# Side-chain requirements of a nanobody against an Anaerosphaera DUF2922 protein

The site on this DUF2922 domain-containing protein from Anaerosphaera poses a mixed chemical problem. A strand offers backbone hydrogen bonds, while a nearby helix and loop intersperse serines among nonpolar side chains. A binder must cover the greasy surface without stranding the polar groups. All structures and outcomes here are computed predictions from a structural model, plausible but not measured.

Target sequence: MENAKSLELELSDVNEKVLKLSMFDPKDDIAREDIVNFEQAIVSSNVFLGPTGNIKEVSKAYIKEINIKEIL

Starting nanobody sequence: EVQLVESGGGLVQPGGSLRLSCAASGRTSNIYAVGWFRQAPGKGRELVASINWRDGSTYYPDSVEGRFTISRDNAKRMVYLQMNSLRAEDTAVYYCAAIKLETTPTGYIYWGQGTQVTVSS

Co-folded model of the target and the binder:
């Protein structure tokens, strides 16, 4: 059995364009506070730009989990 | 495919200094930004320094401004965090993180394993 788990972040810039970031093998106990802390860090920093401008928010965050069950 | 390895942590007295290193290896050509985060027990990860790979601009939150400095050495593929005037509240595991862009608008975040910094008399 082969499993893949990632944290998917959609970062919206000031023109509503999305930069999508993936983080493999995230912690099992990721909470909303972790996302809010990351968002605050990214938004307050001028070093992270989206596709057309500064990042304004994390518009979506979710865990993507793929489970593969081998039958043969 | 980007591996980050932190080093330089340890025990230091209040008022002391430490320099953390982050060695990057693997496919590093499209790194967009690097940051140092710290995590104290029971708390979330807090950004304490970041650097934009293209224009070299830096950012520090108020809690460390004037005390911490991020820098890079392109020849050695190293990122450093110079920490001065350390306080007990700086005690944490420090992580190096890199954002790599593959195909805009997509990319990846890579984290190192962390290095412990303990500030205690």
């Amino acid at each position: 059995m082969e499993n893949a788990k990632s944290l998917e972040l959609e970062l919206s810039d000031v023109n509503e364009k999305v930069l999508k970031l993936s983080m493999f093998d995230p912690k099992d106990d990721i909470a909303r506070e972790d996302i809010v802390n990351f968002e605050q860090a990214i938004v307050s920093s001028n070093v992270f730009l989206g596709p057309t401008g500064n990042i304004k928010e994390v518009s979506k965050a979710y865990i993507k989990e793929i489970n593969i069950k081998e039958i043969l | 495919e980007v591996q980050l390895v932190e080093s330089g942590g340890g025990l230091v007295q209040p008022g002391g200094s430490l320099r953390l290193s982050c060695a990057a290896s693997g496919r590093t050509s499209n790194i967009y930004a690097v940051g140092w985060f710290r995590q104290a027990p029971g708390k979330g990860r807090e950004l304490v320094a970041s650097i934009n790979w293209r224009d070299g601009s830096t950012y520090y939150p108020d809690s460390v401004e004037g005390r911490f400095t991020i820098s890079r050495d392109n020849a050695k593929r190293m990122v450093y965090l110079q920490m001065n005037s350390l306080r007990a509240e700086d005690t944490a595991v420090y992580y190096c993180a890199a954002i790599k862009l593959e195909t805009t608008p997509t990319g990846y975040i890579y984290w190192g394993q962390g290095t412990q910094v303990t500030v205690s008399s």

Numbering runs sequentially along each chain, without an antibody scheme. Initially, the nanobody's CDR3 pairs with the target strand at Lys20 and Ser22, while CDR1 and CDR2 meet the target's Ser44 to Leu49 stretch. Substitutions are all in the nanobody, and each variant is compared with its parent, the best design so far.

## 1. Y32V and R54I

Tyr32 in CDR1 hydrogen-bonds to the backbone of target Leu49, whereas Arg54 in CDR2 has no persistent contact. The pair is disfavored by the calculation, and no reliable pose emerges. Valine has no hydroxyl to offer, which may matter, but the two effects cannot be separated.

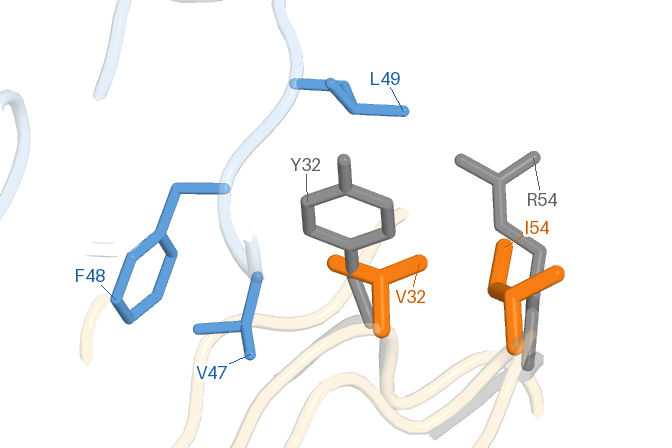
Y32V and R54I overlaid on the parent pose near target Val47, Phe48 and Leu49, with old side chains gray, new ones orange and target residues blue. These views use one predicted model apiece and draw its polar contacts as dashes; the text counts only contacts that most of the models share.

## 2. S50N

Ser50 in CDR2 hydrogen-bonds to target Ser45 and rests against Phe48. Computed binding goes down with asparagine. The model cannot place this variant confidently; perhaps the amide fits the local hydrogen bonding poorly.

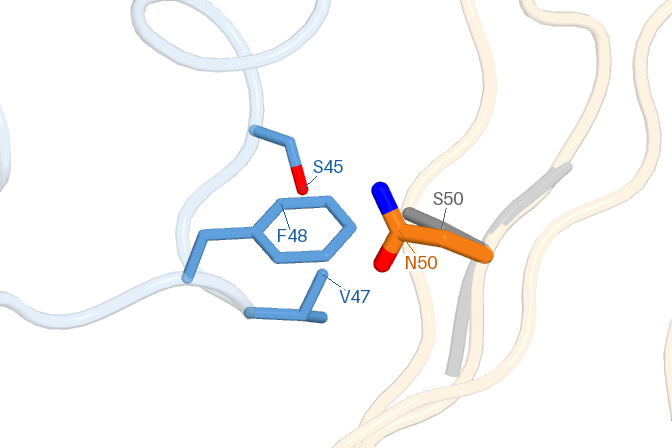
S50N overlaid on the parent pose beside target Ser45, Val47 and Phe48.

## 3. S50D

Aspartate replaces the same serine, next to target Ser45 and Phe48. This substitution is predicted to stabilize the complex and is carried forward. Asp50 keeps both contacts and adds target Val47, while nanobody Pro105 gains target Leu19. Since the similarly sized asparagine fares worse, a carboxylate may be the better acceptor for the Ser45 hydroxyl.

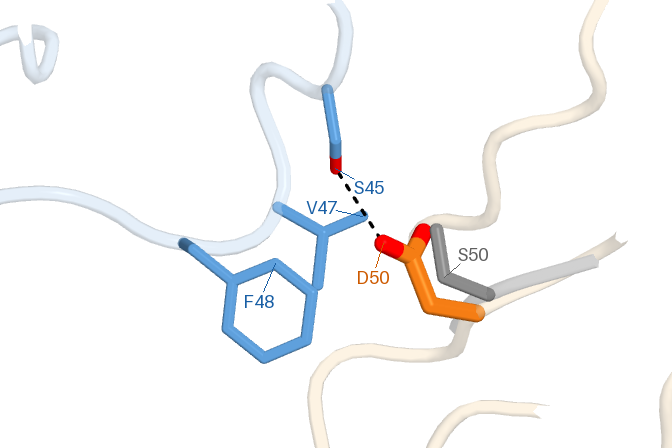
S50D with target Ser45, Val47 and Phe48.

## 4. Y108L

Tyr108 in CDR3 lies against target Ser22 and Phe24. The leucine variant scores far below its parent and has no dependable pose. Leucine's shape may suit this stretch of paired strand poorly in this parent.

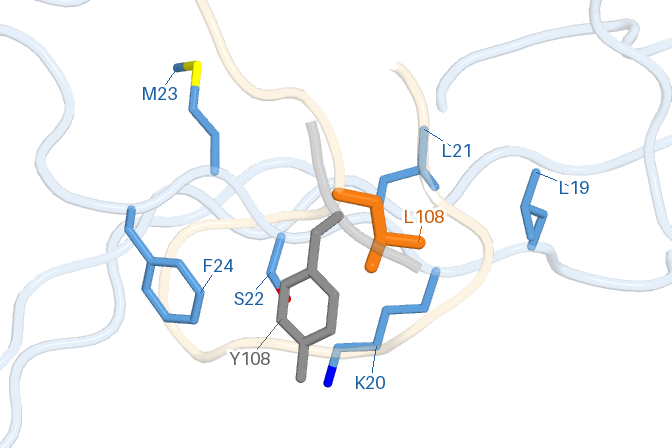
Y108L overlaid on the parent pose along target Leu19 to Phe24.

## 5. P105L

Pro105 in CDR3 contacts target Leu19 and forms a backbone hydrogen bond with Lys20. Computed binding goes up, so leucine is retained. The hydrogen bond persists, Leu105 reaches target Pro51, and nanobody Leu101 now meets target Leu19. A longer nonpolar side chain on a freer backbone plausibly extends the hydrophobic coverage.

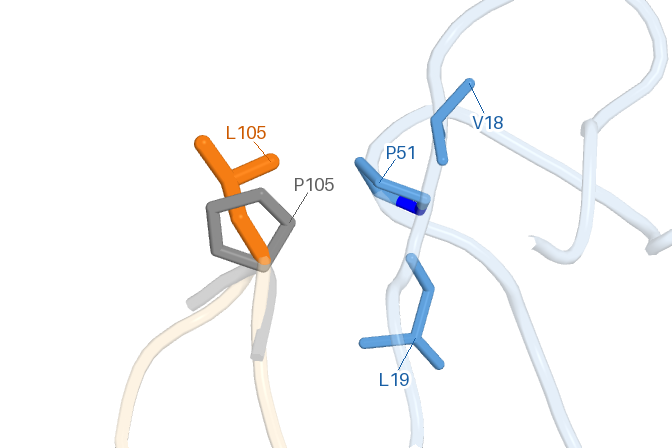
P105L with target Val18, Leu19 and Pro51.

## 6. T106D

Thr106 in CDR3 only grazes target Leu19 and Lys20. Aspartate is strongly disfavored by the calculation. Its contacts are equally marginal, with no evident salt bridge to the lysine, and they do not explain the loss.

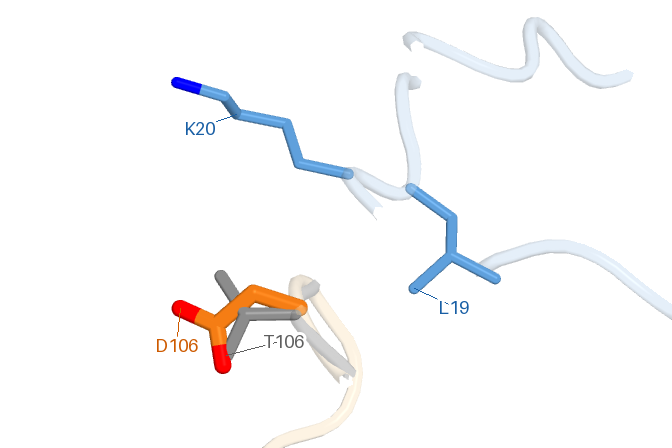
T106D with target Leu19 and Lys20.

## 7. Y59Q

Tyr59 in CDR2 covers target Ser44 and Ser45, where the helix ends. Glutamine is predicted to destabilize the complex greatly, and the pose becomes uncertain. A flexible amide probably cannot replace the ring's broad, flat surface.

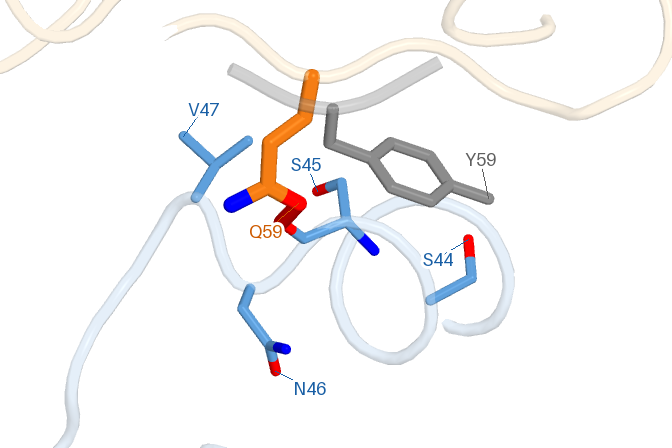
Y59Q with target Ser44, Ser45, Asn46 and Val47.

## 8. Y108F

Phenylalanine removes only the hydroxyl from Tyr108, which contacts target Ser22 and Phe24. Computed binding falls sharply, leaving no trustworthy pose. An aromatic ring alone thus seems insufficient here, although the parent's contacts do not reveal why.

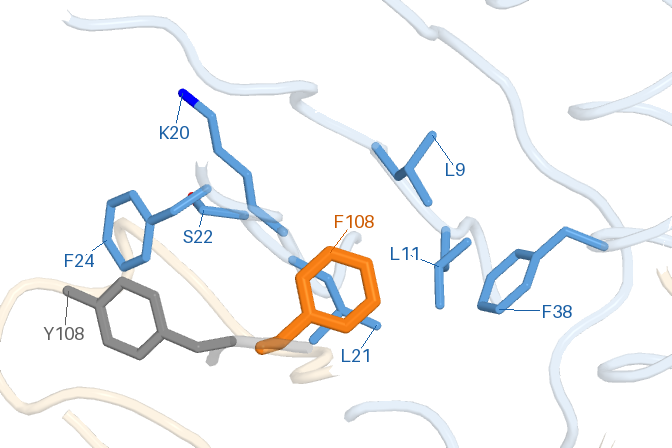
Y108F overlaid on the parent pose among target Leu9, Leu11, Lys20, Leu21, Ser22, Phe24 and Phe38.

## 9. G107V

Gly107 in CDR3 makes backbone hydrogen bonds with target Lys20 and Ser22. With valine, the design scores far below the parent and cannot be placed reliably. A bulky, branched side chain may crowd the strands apart.

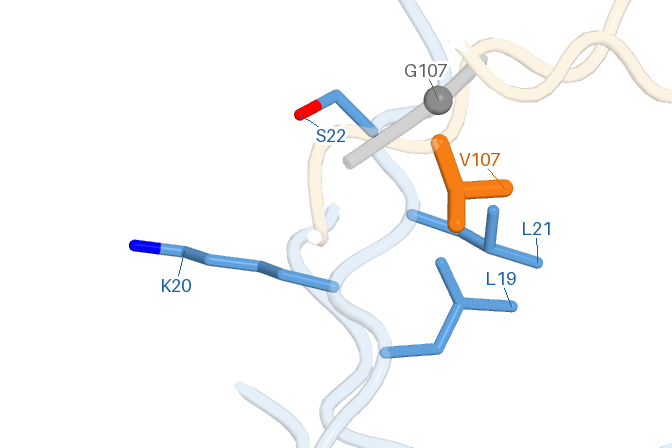
G107V overlaid on the parent pose beside target Leu19 to Ser22.

## 10. N52L

Asn52 in CDR2 initially hydrogen-bonds to the backbone of target Val47 but only brushes that residue in this parent. The calculation strongly disfavors leucine. Yet Leu52 packs against target Val47, and nanobody Phe37 gains target Phe38. Removing a polar group near the target backbone may cost more than this packing returns.

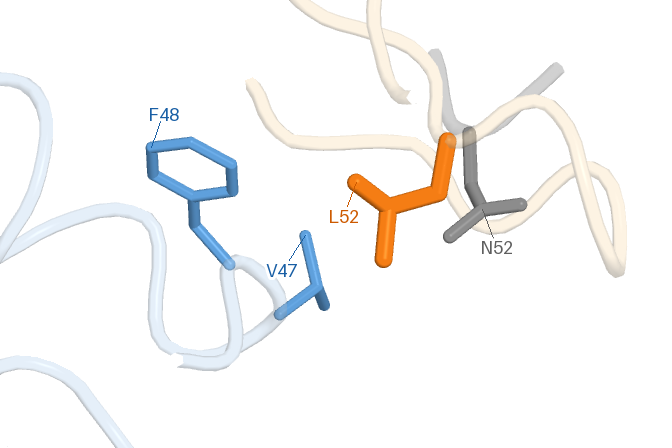
N52L with target Val47 and Phe48.

## 11. Y59R

Arginine replaces the Tyr59 ring that lies over target Ser44 and Ser45. A large destabilization is predicted, with no well-defined pose. As with glutamine, a flexible polar chain appears to be a poor substitute for the ring.

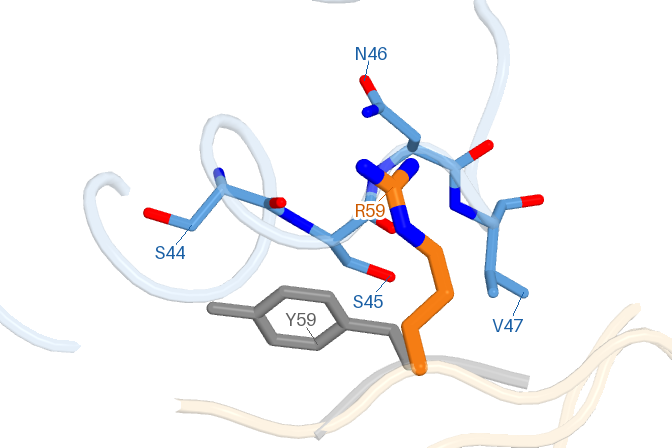
Y59R overlaid on the parent pose near target Ser44 to Val47.

## 12. T58I and T106D

Thr58 in CDR2 lightly touches target Val47, as Thr106 does target Leu19 and Lys20. Computed binding drops steeply for the pair, and the pose is unresolved. T106D alone is already unfavorable in this parent, so little can be inferred about Ile58.

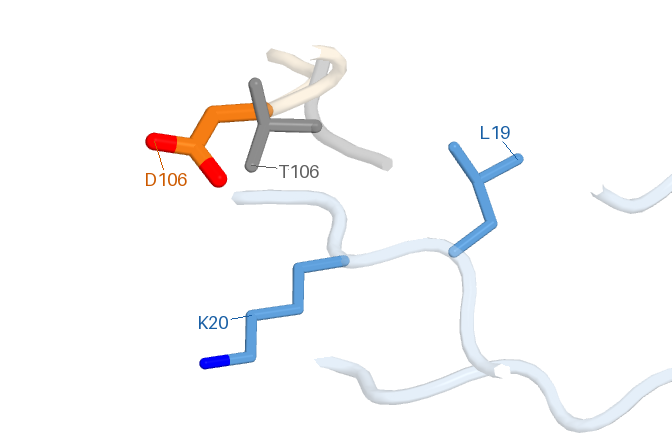
T106D, from the double variant, with target Leu19 and Lys20.

## 13. W53L and G107A

Trp53 in CDR2 has no lasting target contact, while Gly107 pairs with the backbone of target Lys20 and Ser22. The combination is favored by the calculation and becomes the parent. Ala107 preserves the pairing, and Leu53 stays off the interface. Nanobody Ile109 gains target Met23 and Tyr110 gains target Phe24, while Leu101 loses target Leu19. A methyl group apparently fits where valine does not, but neither substitution can be credited alone.

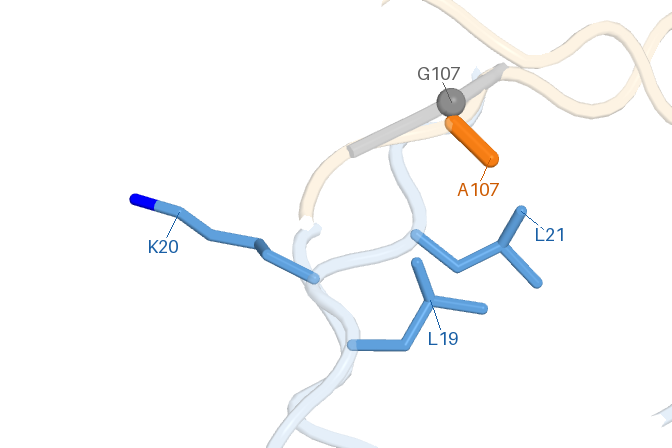
G107A with target Leu19, Lys20 and Leu21.

## 14. A33G and S57N

Ala33 in CDR1 and Ser57 in CDR2 each skim target Val47. Together the substitutions score far below the parent. Gly33 keeps a faint contact and Asn57 makes no consistent one. Such small contact changes hardly explain the drop, though glycine might loosen CDR1.

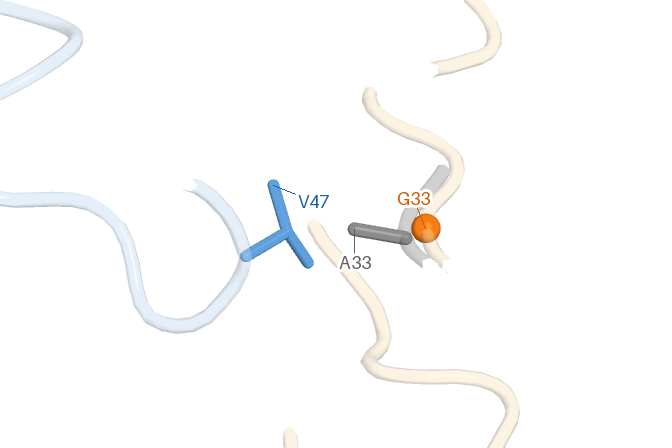
A33G with target Val47.

## 15. T106D and Y108I

Thr106 sits at the margin of target Leu19 and Lys20, and Tyr108 contacts target Ser22 and Phe24. The pair is predicted to stabilize the complex, and both are kept. Asp106 remains peripheral, Ile108 packs against Phe24 without Ser22, and nanobody Tyr110 loses target Phe24. Isoleucine's β-branching may favor the strand conformation. However, it is never tested alone, and the parent now includes Leu53 and Ala107, so the reversal for T106D may reflect either its partner or its background.

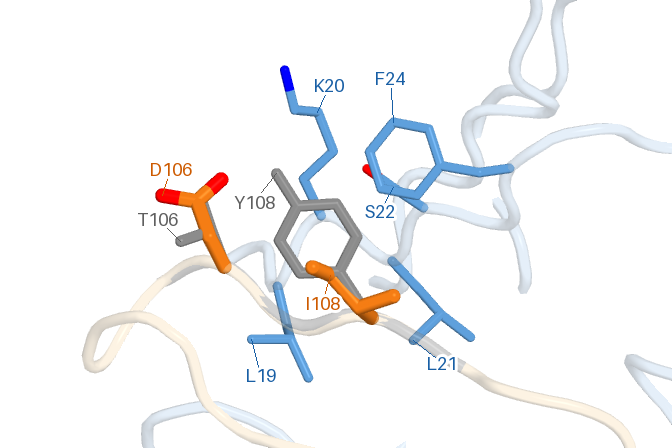
Y108I and T106D with target Leu19, Lys20, Leu21, Ser22 and Phe24.

## 16. D55S and T58I

In CDR2, Asp55 makes no regular target contact and Thr58 grazes target Val47. Computed binding is essentially unchanged, and the parent stands. The new side chains stay peripheral, although nanobody Asn52 regains its hydrogen bond to the target Val47 backbone. These positions seem tolerant of this particular pair.

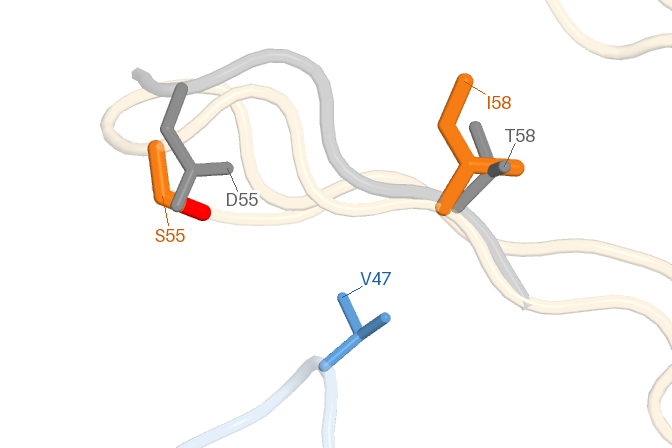
T58I and D55S with target Val47.

## The resulting design and what the target prefers

The best design is variant 15, carrying S50D, W53L, P105L, T106D, G107A and Y108I. It scores far above the starting nanobody, with moderate confidence in the predicted interface.

Final sequence: EVQLVESGGGLVQPGGSLRLSCAASGRTSNIYAVGWFRQAPGKGRELVADINLRDGSTYYPDSVEGRFTISRDNAKRMVYLQMNSLRAEDTAVYYCAAIKLETTLDAIIYWGQGTQVTVSS

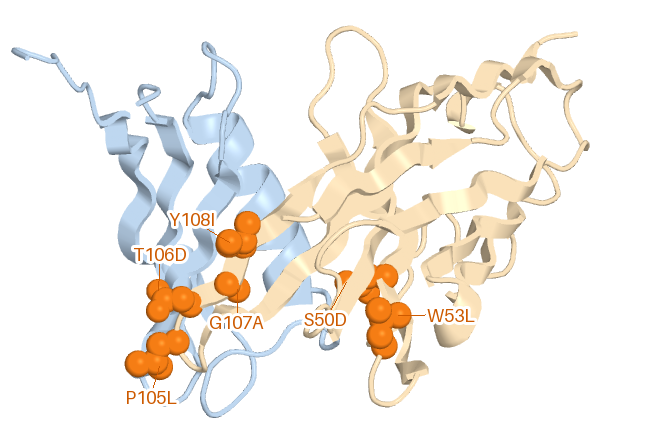
The final complex, with the target pale blue, the nanobody pale orange and side chains that differ from the start as orange spheres.

The predictions favor a CDR3 that pairs with the backbone of target Lys20 and Ser22 through nanobody positions 105, 107 and 109, with nonpolar side chains around that pairing. Leu105 reaches target Pro51, a small Ala107 meets Leu19, and Ile108 covers Phe24. Nanobody Ile109 contacts target Leu21, Met23 and Phe38, and framework Trp111 adds to the packing on Met23.

At the target helix and loop, the model prefers aspartate at nanobody position 50 to hydrogen-bond with target Ser45, and tyrosine at 59 to cover Ser44 and Ser45. Nanobody Tyr32 contacts target Phe48 and the Leu49 backbone. Nanobody Ile99 and Leu47, neither of them varied, pack against target Phe48 and Ala41, respectively.

The calculations argue against asparagine at nanobody position 50, leucine at 52, glutamine or arginine at 59, valine at 107, and leucine or phenylalanine at 108, each in the parent tested. Asp106 is favored only alongside Ile108 in the later background, so these residues are best treated as a unit.